# Changes to a minibinder against a DUF1272 domain-containing protein

Target, DUF1272 domain-containing protein: MLQLRPNCECCDRDLPPEARDAMICTFECTFCADCSETRFKGACPNCGGELVRRPIRPADKLKKYPPSQDRIRKPHPECAAA

Starting binder: MDDIDDEDLEEVEKYYEEYKEEFERIKEENPGISNREARRIVARRATDAIYDNEDLDDDEKWKKMAVLLYFLRRVKEEFDEEERRES

The two are predicted to dock like this:
Amino acid sequence: MLQLRPNCECCDRDLPPEARDAMICTFECTFCADCSETRFKGACPNCGGELVRRPIRPADKLKKYPPSQDRIRKPHPECAAA
Amino acid sequence: MDDIDDEDLEEVEKYYEEYKEEFERIKEENPGISNREARRIVARRATDAIYDNEDLDDDEKWKKMAVLLYFLRRVKEEFDEEERRES
């Protein structure tokens, strides 16, 4: 099941299921578009895969498969201003 | 992909094969390309194609993206298994 995480792993910004600025890798690491573009240049810092726009889960599927509540934050070097 | 219904299995299989064909095409176009870089090209091209298609509704975009992410994960896992066997 594709996990919809509640926040950007880098800046901790909230990314609710309807957010259009959430980016995700194939292992569901989640970042806001701003961090993806400005800090990682589109590459997931955990797996090296492409960060892509997270799809919007349709309302009927969201009832059956609710979003994750696990707030994950990691101090990636790219998240600290140089 | 637990959030895919049984009635969607034919579509899932079709999309998966389409991504597989694109992945193979990318490897043919770019001899010597790494598994990681090929996966990134497929991800970028497929995502752009899905989100640029104004005829797809959110449900169709969800299905195509879910299969894409599943495919890319599987390709990485199979590559990692092959490296273990060969090393």

All structures and binding outcomes here are predictions from modelled interfaces, not measurements.

Variant 1. The pair A43W and L69M, compared with the starting baseline, is predicted to preserve affinity. In binder helix 2, A43 touches only target E50, whereas tryptophan also reaches C25, T26 and V52 and hydrogen-bonds to the E50 backbone. In helix 3, M69 adds target I24 and E28. Contacts lost elsewhere may offset these gains, and neither change is kept.

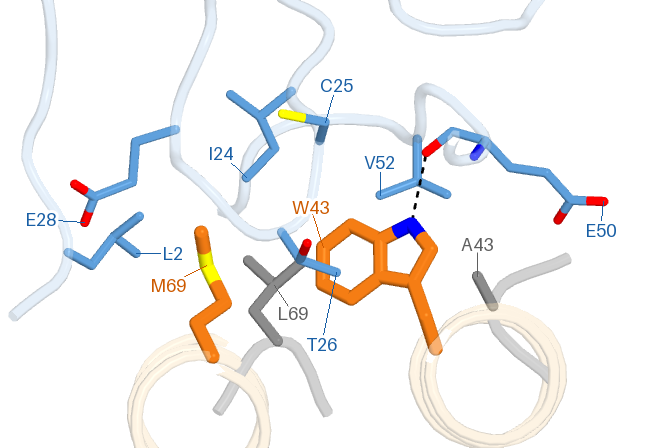
L69M and A43W, with old side chains gray, new ones orange and target residues, including I24, T26, E50 and V52, blue. Throughout, dashed lines are the polar contacts of just the one model drawn; a bond that most other predictions lack is treated as absent in the text.

Variant 2. Once M1G, L72I, K76H and D80E are made, binding is expected to increase over the baseline. In helix 3, I72 still rests on target T26, while H76 keeps target F27 and adds C47. Binder positions 1 and 80 make no steady contact. The histidine ring may suit the F27 patch, though its effect is not isolated. This becomes the baseline.

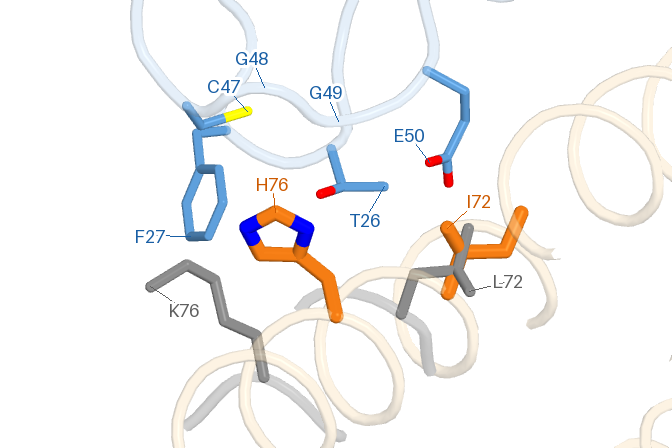
K76H and L72I near target T26, F27 and C47.

Variant 3. Relative to the baseline, the set R44V, D59Y and I72R seems to disfavor complex formation. Short V44 only grazes target V52, which arginine lay against, and Y59 moves from target P58 to K61. R72 trades target T26 for V52 and a salt bridge to E50. Lost packing, including some by binder R40, may outweigh the better charge pairing. The baseline stays.

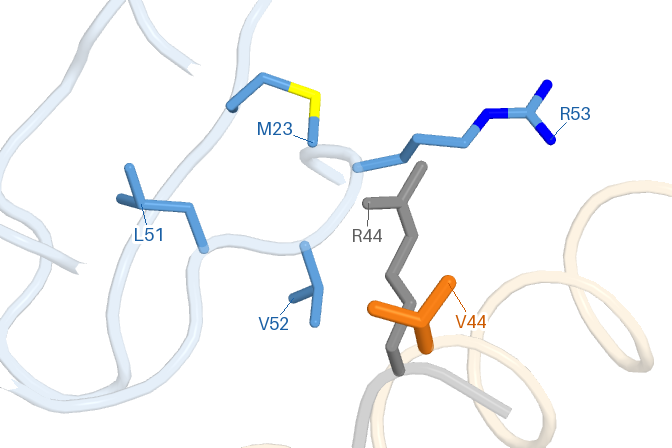
R44V beside target L51, V52 and R53.

Variant 4. With R40I, D48E and D52F installed, the design is predicted to be a far inferior binder, and no reliable complex emerges. In the baseline, binder R40 lies along target A43, G49 and E50 and hydrogen-bonds to the G48 backbone, while D48 and D52 both pair with target R53. Hydrophobic replacements at 40 and 52 cannot supply those polar bonds, a plausible reason. The variant is dropped.

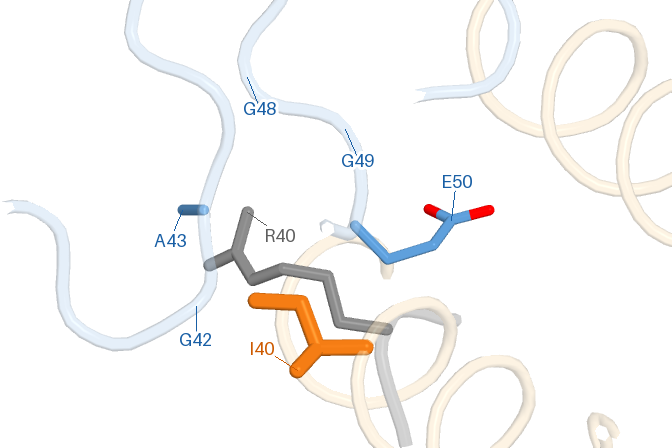
R40I laid onto the earlier design's pose, near target A43, G48, G49 and E50.

Variant 5. If R40Q, R73K and E77Y were made, binding would probably be about unchanged. Q40 keeps only target E50, but binder R36 takes up a hydrogen bond to the target G48 backbone. K73 covers target T26 and F27 as arginine does, and Y77 settles against F27. Arginine thus appears dispensable at 40, at least in this combination. Nothing is carried forward.

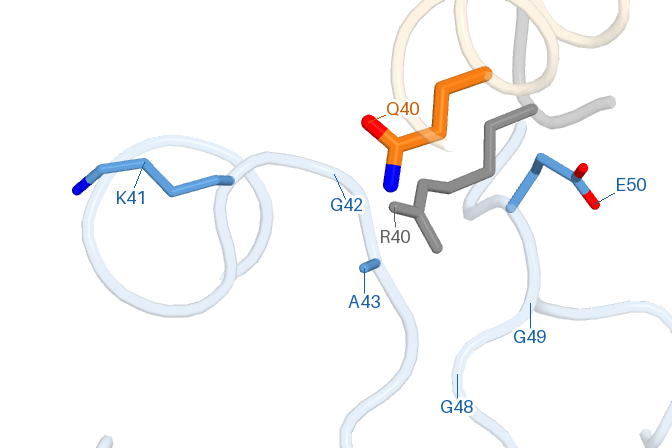
R40Q near target A43, G48, G49 and E50.

Variant 6. Predicted affinity after D59E and R73E stands below that of the baseline. E59 loosens the contact with target P58. E73 keeps target T26 but loses F27, and binder H76 loses target C47. Since lysine is tolerated at 73, this site may prefer a long, positive side chain that can lie across the aromatic ring. The baseline holds.

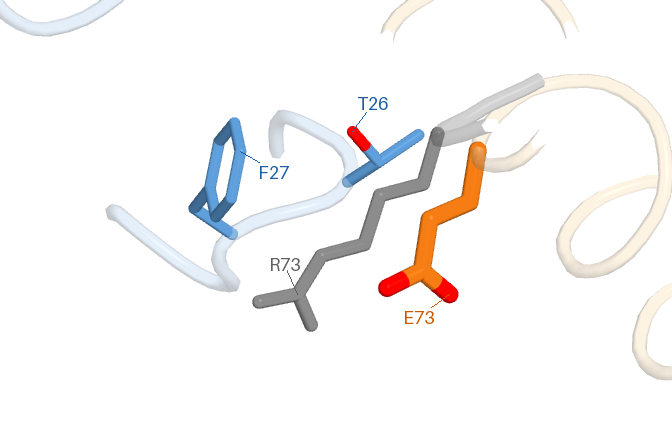
R73E beside target T26 and F27.

Variant 7. The pair F71M and E77M, compared with the baseline, is predicted to enhance affinity. Glutamate at 77 hardly reaches target F27, whereas methionine rests against it, a good match of flexible hydrophobe and aromatic ring. However, Y77 also reaches F27 without a net gain in variant 5, and M71, which has no steady target contact, could act through the binder's fold. Both changes enter the baseline.

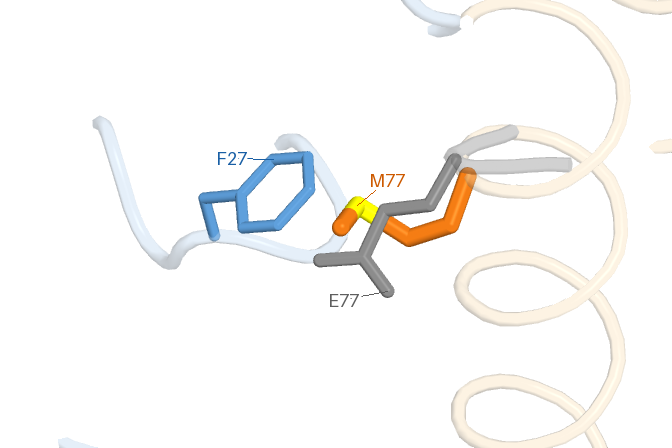
E77M beside target F27.

Variant 8. Once R39K and D52N are introduced, binding is expected to stay level with the baseline. K39 gains a salt bridge to target E50, while N52 replaces the salt bridge to target R53 with a hydrogen bond. Binder R40 loses its hold on target G48 and G49. These gains and losses may cancel, and the changes are not kept.

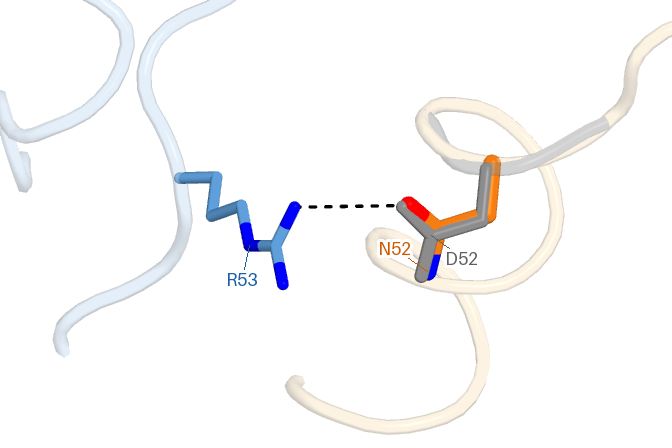
D52N beside target R53.

Variant 9. Relative to the baseline, G1M with W62F seems to disfavor complex formation. The new N-terminal methionine only brushes the target. In helix 3, W62 spans target M1, L2, P55, I56, R57, P58 and K61, and the smaller phenylalanine gives up M1, P58 and K61. This broad patch probably needs the full indole ring. The baseline is retained.

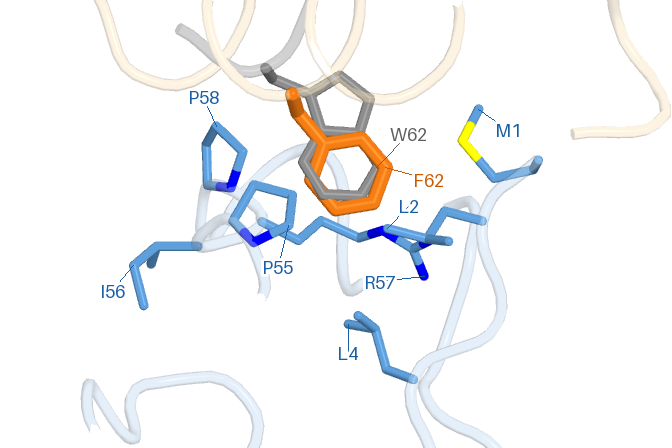
W62F among target M1, L2 and P55 to P58.

Variant 10. With R39I, R40P, R44M and H76I installed, the design is expected to prove a far inferior binder, with no dependable docking position. The changes replace residues that meet target G48 to E50 (R40), V52 (R44), and F27 and C47 (H76). Proline probably disrupts helix 2, which also sheds three positive charges near target E50. All four are discarded.

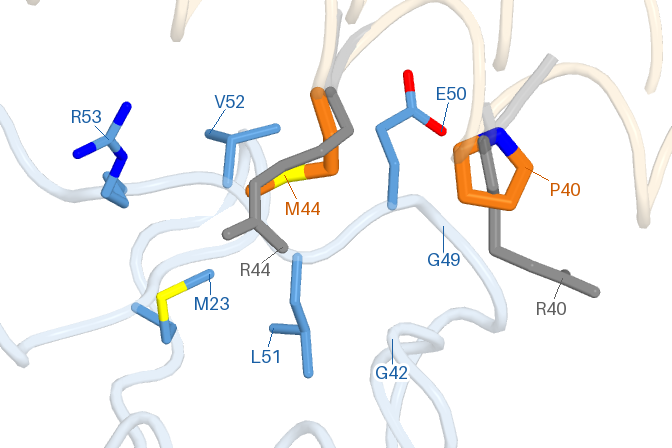
R44M and R40P laid onto the earlier design's pose, near target G49, E50, V52 and R53.

Variant 11. If G1M, Y51W, D52E and M65L were made, binding would probably be compromised. W51 extends tyrosine's contact with target R53 to R20, R54 and I56 and adds a hydrogen bond to the R53 backbone. E52 keeps the R53 salt bridge, L65 stays on target P55, and binder M1 meets target Y65. These contacts do not explain the decline. The baseline stands.

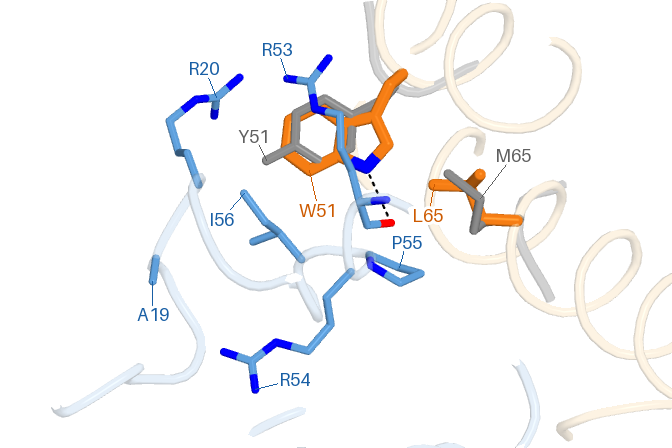
Y51W and M65L near target R20 and R53 to I56.

Variant 12. Predicted affinity after R36V and L69N stands far below that of the baseline. Position 36 skims target G48 either way. L69 sits loosely among target I24, T26, V52 and P55, whereas asparagine hydrogen-bonds to T26. Burying an amide in this largely nonpolar patch may cost more than the bonds repay, consistent with methionine being tolerated. Binder R40 and R44 also lose contacts. Neither change is kept.

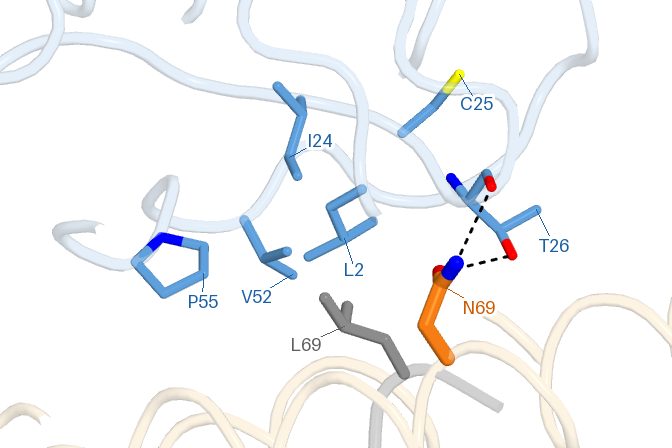
L69N among target I24, T26, V52 and P55.

Variant 13. The set G1M, D2F, W62V and E80A, compared with the baseline, is predicted to reduce affinity. Binder M1 forms a backbone hydrogen bond with target M1, F2 meets target T26, and A80 loses a faint contact with target C47. V62 only skims target P55 to P58. A smaller residue at 62 again seems costly, although G1M accompanies both tests. The baseline is unchanged.

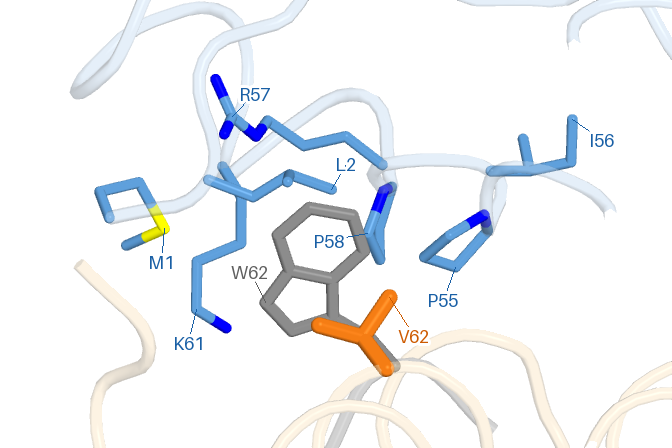
W62V near target L2, P55 to P58 and K61.

Variant 14. Once R39P and Y51K are made, binding is expected to fall far below the baseline, and the model finds no convincing complex. Baseline R39 has no steady target contact, but proline there could distort helix 2. Lysine replaces a ring lying against target R53 with a charge likely to repel it. Either could be responsible, and both are dropped.

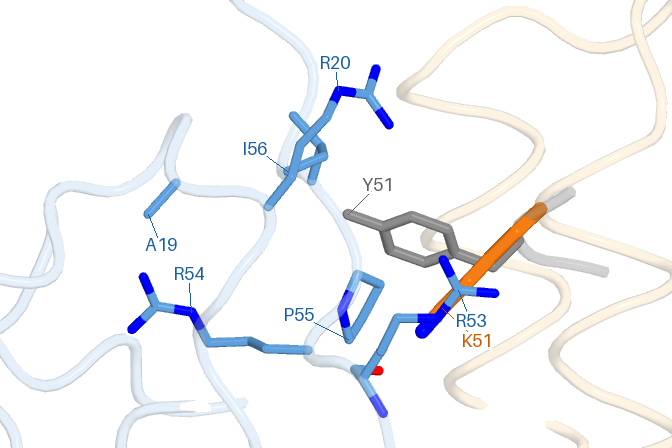
Y51K laid onto the earlier design's pose, near target R20, R53 and R54.

Variant 15. Relative to the baseline, the set G1W, R36Q, T47V and H76K seems to strongly disfavor complex formation. W1 reaches target L2 and E28, Q36 hydrogen-bonds to the target G48 backbone, and V47 stays on target V52. K76 keeps target F27 and C47 and adds G49 and a hydrogen bond. Binder R40 loses target G48 and G49, but the contacts leave so large a decline unexplained. The baseline stays.

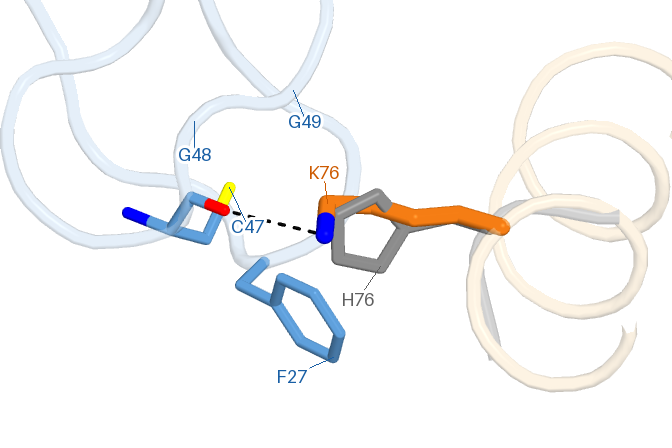
H76K near target F27, C47 and G49.

Variant 16. With D2A, T47N and A66V installed, the design is predicted to be a better binder than the baseline. A2 loosens its contact with target M1, and V66 has no steady contact. In helix 2, N47 keeps threonine's contact with target V52, reaches R53 and hydrogen-bonds to its backbone. An amide suits exposed backbone and may explain the gain, though it is not tested alone. All three are kept.

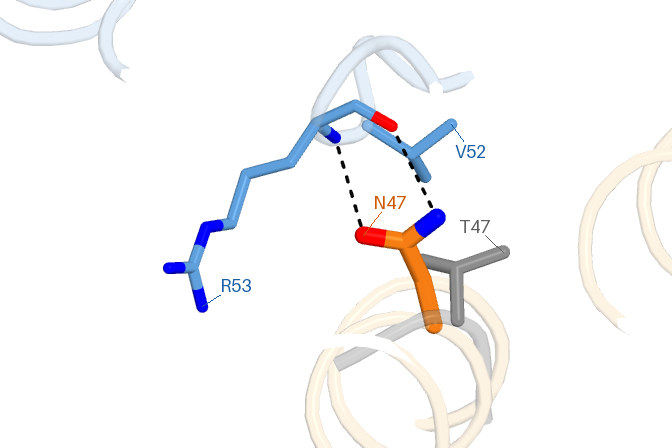
T47N beside target V52 and R53.

Variant 16 is the best design overall and is predicted to bind far better than the start. It carries M1G, D2A, T47N, A66V, F71M, L72I, K76H, E77M and D80E.

Final binder: GADIDDEDLEEVEKYYEEYKEEFERIKEENPGISNREARRIVARRANDAIYDNEDLDDDEKWKKMVVLLYMIRRVHMEFEEEERRES

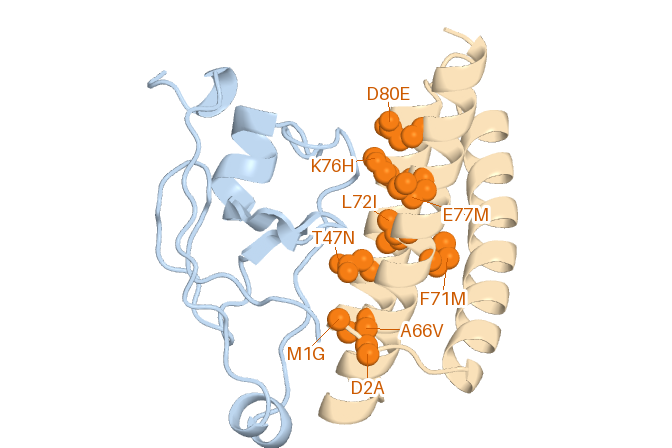
The whole final complex, with the target pale blue, the binder pale orange and side chains that differ from the start as orange spheres.

The predictions favor a largely nonpolar face on binder helix 3. W62 covers target L2 and P55 to P58, and M65 and L69 supply hydrophobic contact around target P55 and I24. I72, R73, H76 and M77 surround target T26 and F27, with lysine also tolerated at 73.

On helix 2, they favor polar side chains. R36, R39 and R40 line target G48 and E50, and N47 bonds to the target R53 backbone. Y51 lies against the R53 side chain, and D48 and D52 pair with its charge.

The predictions argue against prolines in helix 2, smaller residues at 62, asparagine at 69, glutamate at 73, lysine at 51, hydrophobes at 40 and 52, and a large residue in place of G1. Every variant combines changes, so these preferences are inferences, and extra contacts alone do not reliably improve predicted binding.